Student: The target is UPF0125 protein USCGTAYLOR_01621 from Gammaproteobacteria, possibly one domain of it: MEPGGNASVAIRVAYSTREEQVIIELSVPHGTTIQEAIQRSGILNRYPDIDLRRQGVGVFGQARALDYCPRTGDRIEIYRPLVLDPKEARRKRKKSI

The starting binder is an antibody Fv: VH: QVQLQESGPGLVKPSETLSLTCAVSGYSISKGSDWGWIRQPPGKGLEWIGSIFHSGTTYYNPSLKSRVTISVDTSKNQFSLKLSSVTAADTAVYYCAGAVGGKIYIDNWGQGTLVTVSS VL: QSVLTQPPSVSAAPGQKVTISCSGSSSNIGFYYVSWYQQLPGTAPKLLIYDNSKRPSGIPDRFSGSKSGTSATLGITGLQTGDEADYYCGTPDLGGADVFGGGTKLEIK

Predicted structure:
């Protein structure tokens, strides 16, 4: 059962570069999606090179769709571009054998 | 209020380079946005050609990647398509398109321009 | 080439309803919002549905959209002859492309 009557959801939006990790805390209305939460956080203004059309997101290390609705306590993570190096992904699978 | 308009030659000879420009009005091309080209051969469906993100990063359809260049001219608020070594199979209506303000969907389409590849 | 699968055509009489399906994968429909575009004969595509189910201003509520898993559906009720068009679903793909369905031609008898 989802929390009924809750007007807001307390969450974080996180992004890591090679130089720093940024975490922004915010409250959003119930039913807000990950994509909307990222927009409301202002992190796209701070890091204008983030391209949500091409970059994955997740919650606690699990990839999530942009239309997923986070819960209070969730930390939304914006991943660096994962699809830039399919060769790197293949190399990692080979190493873990 | 955002408007896109294609321009360029409507006839291109085989083996030459197709070159189109899209003029953008009502929005600065350097703001949070994704600009792209989509084509439609006569009687067929939409085929994405490629896109350029406002950072300068480009993404191309793998089937066309070796022949495609998309670029931006911020001083003219325009972006362009070059498709090299064209054949009759490249005959299509070419649309420029945009997803402005961080939108996931294409919210702006040009009118389209027919480019015919013929001797 | 088309990554998303749509039926090539559907038909119905005026006043009836149709649905148009769009099938994809976890890297496109399963991850991203789905959009639908209407292309009237001889014209450019126009945004019809965005963010899975939202309508731009000027699009009547007889047009509807939904998404479930890796599939999306466009619904059109109260069909009018002016609805004869090609309909395309579209979404980004985590592989770096934009992907479209092959298009569905709607015929009104």
């Amino acid at each position: 059962m989802e929390p009924g009557g809750n007007a807001s959801v307390a969450i974080r939006v996180a992004y890591s570069t090679r130089e720093e990790q940024v975490i922004i805390e915010l409250s959003v209305p119930h039913g807000t999606t990950i994509q909307e939460a990222i927009q409301r956080s202002g992190i796209l203004n701070r890091y204008p090179d983030i391209d949500l059309r091409r970059q994955g997101v997740g919650v606690f290390g699990q990839a999530r769709a942009l239309d997923y609705c986070p819960r209070t306590g969730d930390r939304i993570e914006i991943y660096r571009p994962l699809v830039l190096d399919p060769k790197e992904a293949r190399r990692k699978r080979k190493k873990s054998i | 209020q955002v408007q896109l308009q294609e321009s360029g030659p409507g006839l291109v000879k085989p083996s030459e380079t197709l070159s189109l420009t899209c003029a953008v009005s009502g929005y600065s091309i350097s703001k949070g946005s994704d600009w792209g080209w989509i084509r439609q051969p006569p009687g067929k469906g939409l085929e994405w050609i490629g896109s350029i993100f406002h950072s300068g990063t480009t993404y191309y359809n793998p089937s066309l990647k070796s022949r495609v260049t998309i670029s931006v001219d911020t001083s003219k608020n325009q972006f362009s398509l070059k498709l090299s070594s064209v054949t009759a199979a490249d005959t299509a209506v070419y649309y420029c398109a945009g997803a402005v303000g961080g939108k996931i969907y294409i919210d702006n389409w040009g009118q389209g321009t027919l480019v015919t590849v013929s001797s | 080439q088309s990554v998303l699968t749509q039926p090539p055509s559907v038909s119905a009489a005026p006043g009836q309803k149709v649905t148009i399906s769009c099938s994809g994968s976890s890297s496109n429909i399963g991850f991203y919002y789905v959009s639908w575009y209407q292309q009237l004969p001889g014209t450019a595509p126009k945004l019809l549905i965005y963010d899975n189910s939202k309508r731009p201003s000027g699009i009547p509520d007889r047009f509807s959209g939904s998404k479930s898993g890796t599939s999306a559906t466009l619904g059109i009720t109260g069909l009018q002859t002016g609805d004869e068009a090609d309909y395309y679903c579209g979404t980004p793909d985590l592989g770096g492309a934009d992907v479209f369905g092959g298009g569905t031609k709607l015929e009104i008898k």

Where do they meet?

Tutor: Mostly on target loops spanning Pro48 to Gly56 and Ala63 to Asp67, plus helical Gln35 and Glu36. Target Arg53 and Arg54 form salt bridges with the antibody, amid aromatic and aliphatic packing. All structures and binding changes here come from computation, not measurement.

Antibody residues carry HC or LC for heavy or light chain, numbered sequentially along each; unprefixed residues are the target's. Each trial is compared with the parent sequence, the best design so far.

Student: What does LC P92V do?

Tutor: It is predicted to destabilize the complex. LC Pro92 in CDR-L3 packs against Arg53, whereas the valine variant cannot be placed reliably. Proline's ring may hold the loop in a useful shape.

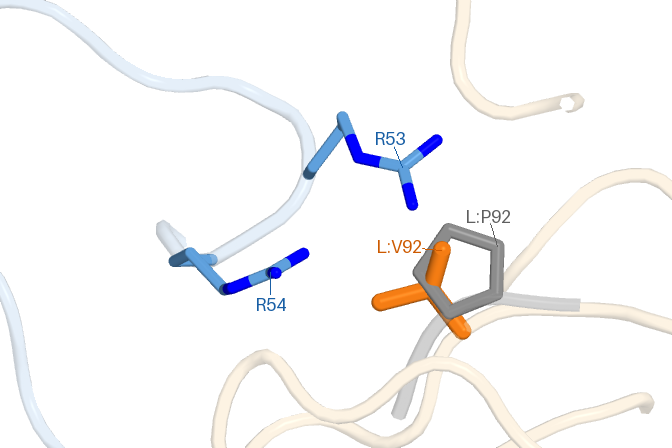
LC P92V overlaid on the parent pose near Arg53 and Arg54, with the old side chain gray, the new orange and target residues blue. In every panel, a dashed line is a polar contact in that particular model; the description keeps to bonds found in a majority of the models.

Student: And HC S55H+G102S+K103M?

Tutor: The calculation disfavors it. The original residues only graze the target: HC Ser55 at Asp49, HC Gly102 at Gln35 and Gln39, and HC Lys103 at Arg53. The variant's placement is uncertain, and such light contacts do not explain the loss.

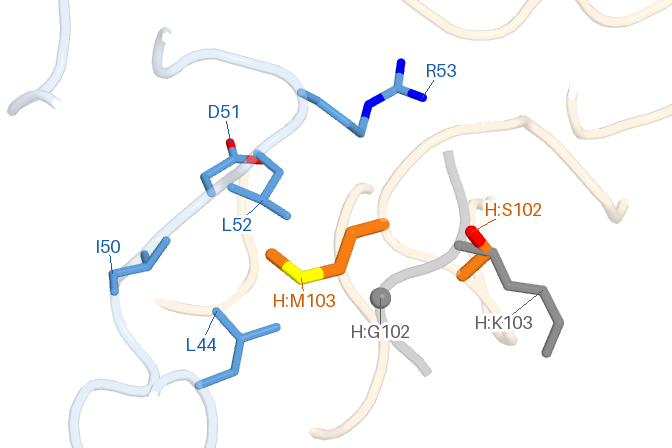
HC G102S+K103M with Leu44 and Ile50 through Arg53.

Student: What about HC G102P with LC Y32W+Y33P?

Tutor: This is predicted to bind far more tightly and becomes the parent sequence. HC Pro102 in CDR-H3 packs on Leu44 and hydrogen-bonds to Gln39 through its backbone. In CDR-L1, LC Trp32 retains tyrosine's packing on Arg53 and Leu66 and its hydrogen bond to the Leu52 backbone, but not that to Arg53. LC Pro33 keeps only Leu66, giving up Thr33, Gln35 and Asp67. Added hydrophobic contact and stiffer loops may outweigh those losses, though no mutation can be credited alone.

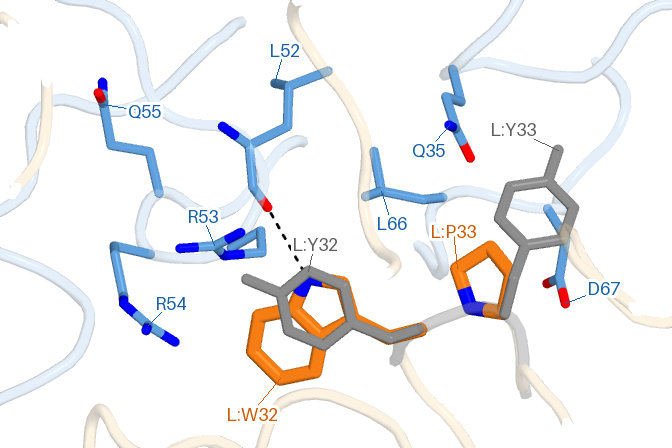
LC Y32W+Y33P with Gln35, Leu52 through Gln55, Leu66 and Asp67.

Student: How does HC Y59D fare?

Tutor: It is predicted to destabilize the complex greatly. HC Tyr59 in CDR-H2 lies against Arg54; with aspartate, no dependable arrangement emerges. An acid near arginine sounds attractive, but it probably cannot replace a broad ring's packing.

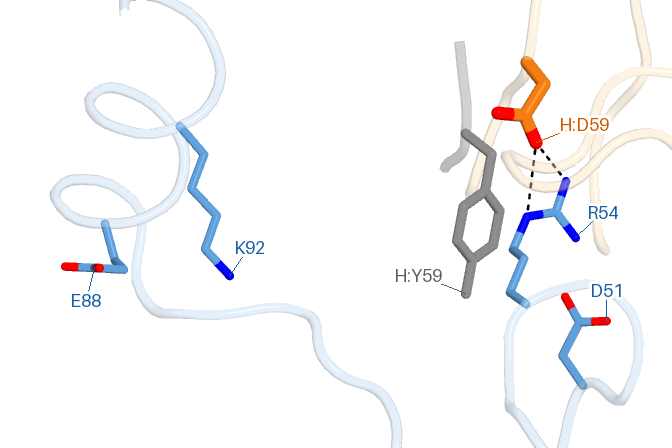
HC Y59D with Asp51, Arg54, Glu88 and Lys92.

Student: What happens with HC H54N+I104S and LC F31G?

Tutor: Predicted binding is much weaker, with no settled position on the target. In the parent, HC His54 hydrogen-bonds to the Pro48 backbone, HC Ile104 packs on Leu52, Arg53 and Leu66, and LC Phe31 covers Gly56, Ala63 and Arg64. Shrinking all three plausibly strips away too much packing.

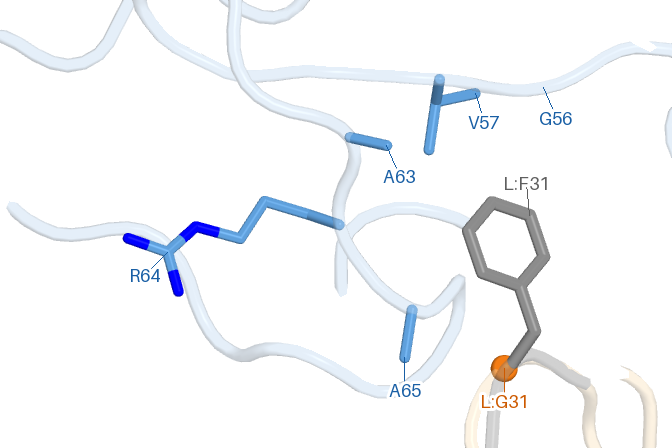
LC F31G overlaid on the parent pose near Gly56, Val57 and Ala63 through Ala65.

Student: And HC F53A with LC P92S+G96D?

Tutor: The calculation strongly disfavors these and leaves the docking unresolved. They remove the HC Phe53 ring from Asp49, Ile50 and Asp51, take LC Pro92 away from Arg53, and add a charge at LC Gly96, which brushes Arg54. Lost packing or a reshaped CDR-L3 could be responsible.

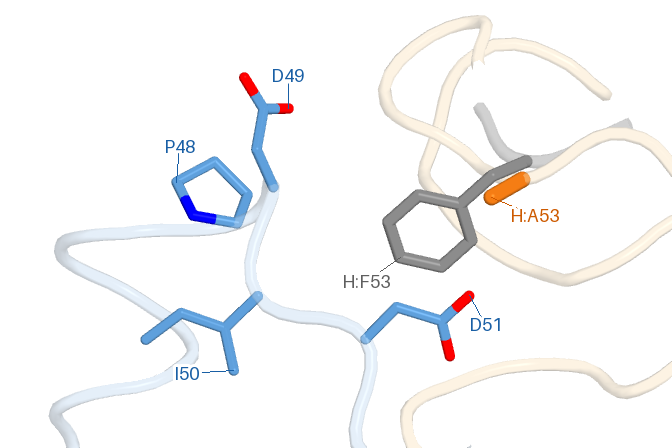
HC F53A overlaid on the parent pose near Pro48 through Asp51.

Student: What does HC T57W do?

Tutor: It is predicted to bind far more weakly. HC Thr57 in CDR-H2 has no lasting target contact, and the variant has no trustworthy pose, so contacts offer no explanation. Tryptophan may simply be too bulky here.

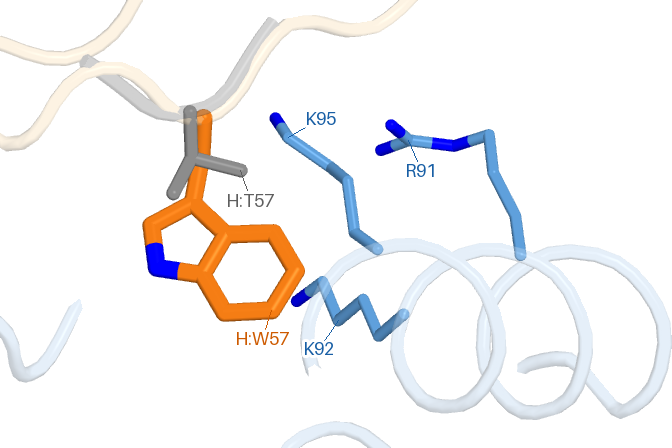
HC T57W overlaid on the parent pose near Arg91, Lys92 and Lys95.

Student: How about HC Y59N+K103R with LC P92F?

Tutor: A large destabilization is predicted, without a reliable model of the complex. HC Lys103 only skims Arg53, but HC Tyr59 and LC Pro92 pack on Arg54 and Arg53 respectively. Replacing either alone is disfavored in earlier trials, making them the likelier causes.

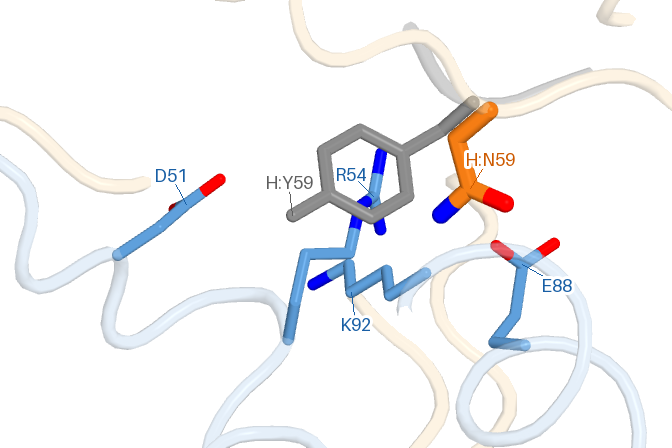
HC Y59N overlaid on the parent pose near Asp51, Arg54, Glu88 and Lys92.

Student: And HC Y60N?

Tutor: The calculation favors it, so it joins the parent sequence. Neither residue at this CDR-H2 position steadily touches the target. Elsewhere, the HC Lys103 backbone gains a hydrogen bond to Arg53, while HC Phe53 loses Ile50, HC Ser55 loses its packing on Asp49, and LC Asp98 loses its salt bridge to Arg54. That exchange does not clearly explain the gain, which may be indirect.

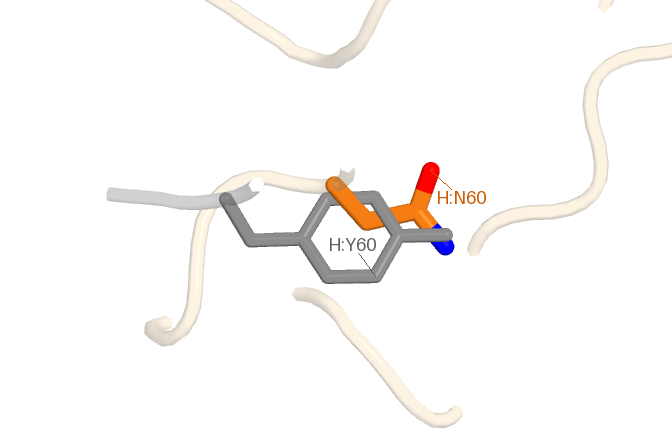
HC Y60N, with no target residue close enough to draw.

Student: What comes of HC S51I with LC W32L+K54D?

Tutor: Much weaker binding is predicted, and the orientation becomes uncertain. HC Ser51 just reaches Arg54. LC Trp32 packs on Arg53 and hydrogen-bonds to the Leu52 backbone, a bond leucine's side chain cannot make. LC Lys54 pairs with Glu36, which aspartate would probably repel. Any of these could contribute.

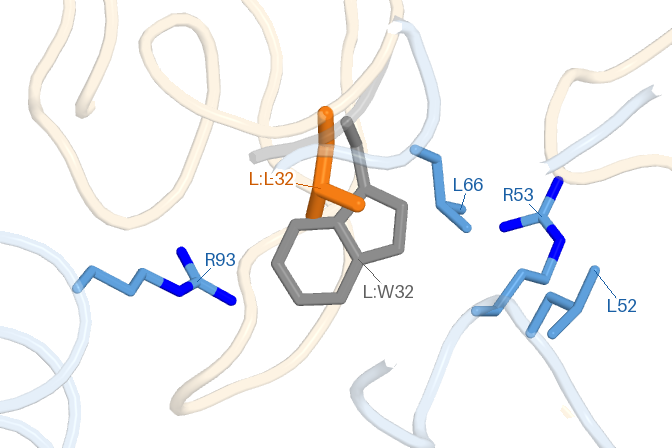
LC W32L overlaid on the parent pose near Leu52, Arg53, Leu66 and Arg93.

Student: And HC S51K?

Tutor: It is strongly disfavored by the calculation, which finds no convincing fit. A long, positive side chain replaces a small serine beside Arg54. Crowding would fit both this and the isoleucine variant, and lysine may add charge repulsion.

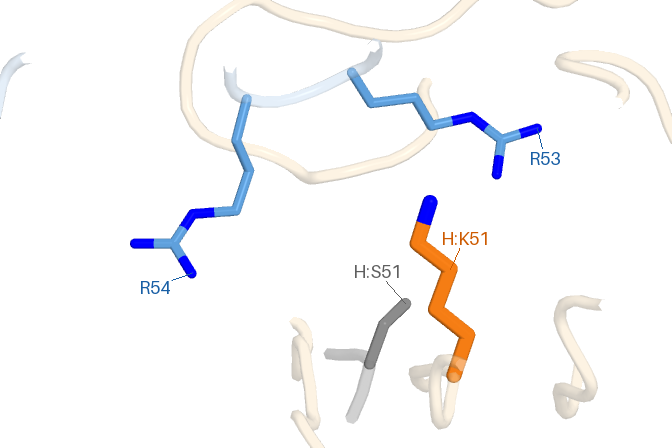
HC S51K with Arg53 and Arg54.

Student: What about HC K103Q with LC S26Q+P33L?

Tutor: The set is predicted to stabilize the complex and is carried forward. LC Leu33 packs on Gln35, Leu66 and Asp67, which proline by now only grazes. HC Gln103 lacks its predecessor's backbone bond to Arg53, and LC position 26 remains without steady contact.

Elsewhere, HC His54 gains a hydrogen bond to Asp49, HC Tyr59 reaches Leu82, and LC Trp32 adds Arg54 while losing its Leu52 bond. HC Ile104 leaves Leu66. Leucine's fuller packing is a plausible source of the gain, but is not isolated.

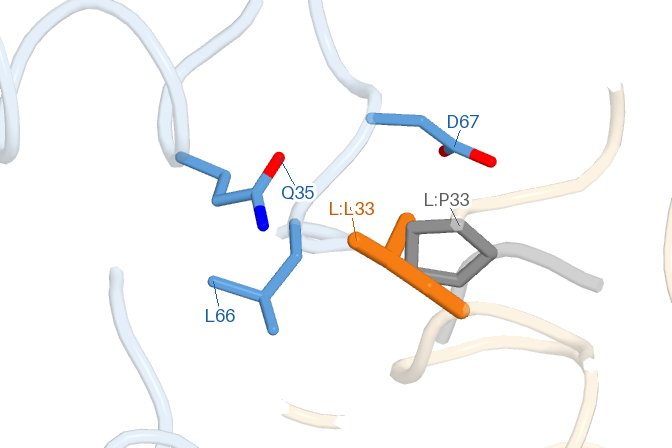
LC P33L with Gln35, Leu66 and Asp67.

Student: How does HC Y59W compare?

Tutor: It is predicted to bind more weakly. Tryptophan still packs on Arg54 but trades Leu82 for Pro81. HC Ile104 regains Leu66, while HC His54 loses its bond to Asp49. The larger ring may shift CDR-H2, suggesting that size matters alongside aromatic character.

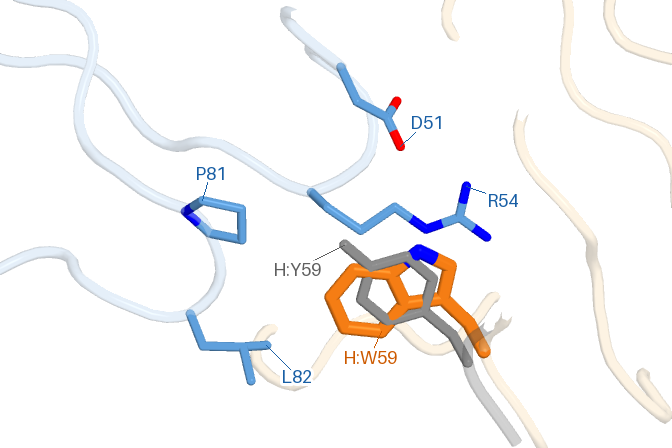
HC Y59W with Asp51, Arg54, Pro81 and Leu82.

Student: And HC Y59N+I104V with LC L94Y?

Tutor: This is predicted to destabilize the complex. HC Asn59 keeps Arg54 but loses Leu82, and LC Tyr94 keeps Leu82 but loses Leu84. HC Val104 preserves isoleucine's contacts with Leu52 and Arg53. Arg54 gains a hydrogen bond from HC Ser51 and a salt bridge with LC Asp98, but these apparently cannot offset the reduced hydrophobic packing.

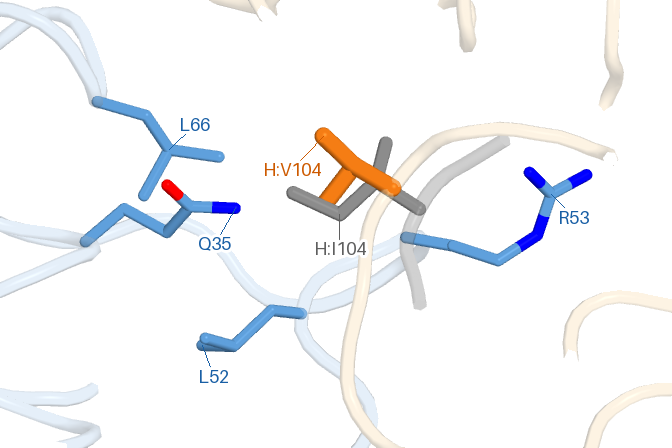
HC I104V with Gln35, Leu52, Arg53 and Leu66.

Student: What does HC D34R+Y105I with LC N52S do?

Tutor: The calculation heavily disfavors it and cannot position it with confidence. HC Asp34 in CDR-H1, though near the like-charged Asp51, forms salt bridges with Arg53 and Arg54, so arginine there probably turns attraction into repulsion. The other mutations replace HC Tyr105, which brushes Arg53, and LC Asn52, which hydrogen-bonds to Asp67. Their shares cannot be separated.

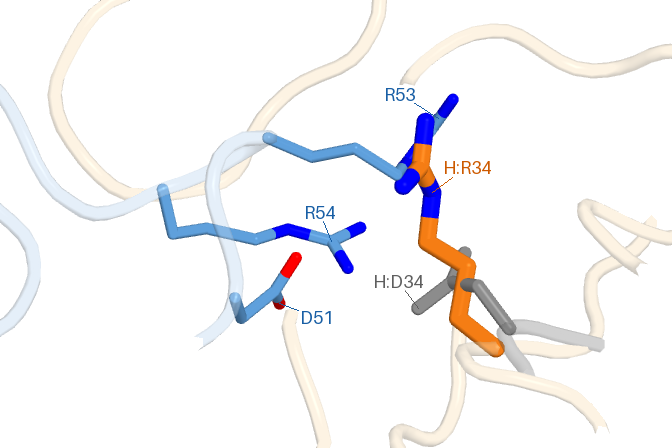
HC D34R overlaid on the parent pose near Asp51, Arg53 and Arg54.

Student: Which design is best overall?

Tutor: The one carrying HC Y60N+G102P+K103Q and LC S26Q+Y32W+Y33L relative to the start. It is predicted to bind far more tightly than the starting antibody, with a confidently modelled interface: VH: QVQLQESGPGLVKPSETLSLTCAVSGYSISKGSDWGWIRQPPGKGLEWIGSIFHSGTTYNNPSLKSRVTISVDTSKNQFSLKLSSVTAADTAVYYCAGAVGPQIYIDNWGQGTLVTVSS VL: QSVLTQPPSVSAAPGQKVTISCSGSQSNIGFWLVSWYQQLPGTAPKLLIYDNSKRPSGIPDRFSGSKSGTSATLGITGLQTGDEADYYCGTPDLGGADVFGGGTKLEIK

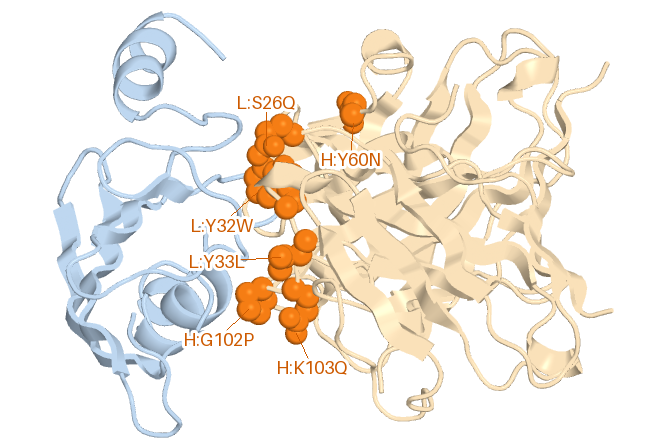
The whole final complex, with the target pale blue, the binder pale orange and side chains that differ from the start as orange spheres.

Student: What does this target want from a binder?

Tutor: The predictions favor surrounding Arg53 and Arg54 with both acids and packing surfaces. HC Asp34 and LC Asp98 supply negative charge, while HC Tyr59, HC Ile104, LC Trp32 and LC Pro92 supply rings and aliphatic bulk.

Around that center, the favored design sets HC Phe53 and HC His54 against the Pro48 to Asp51 loop, HC Pro102 on Leu44, LC Phe31 and LC Leu33 around Leu66, and LC Leu94 on Leu82 and Leu84. LC Lys54 complements Glu36, while LC Asn52 and LC Lys67 engage Asp67. Many of these preferences rest on contacts or combined mutations alone.

The single mutations argue most directly for keeping HC Tyr59 and LC Pro92, taking asparagine at HC position 60, and avoiding lysine at HC position 51 or tryptophan at HC position 57. The combined trials also suggest avoiding reversed charges at salt bridges and small replacements for the side chains that pack on these loops.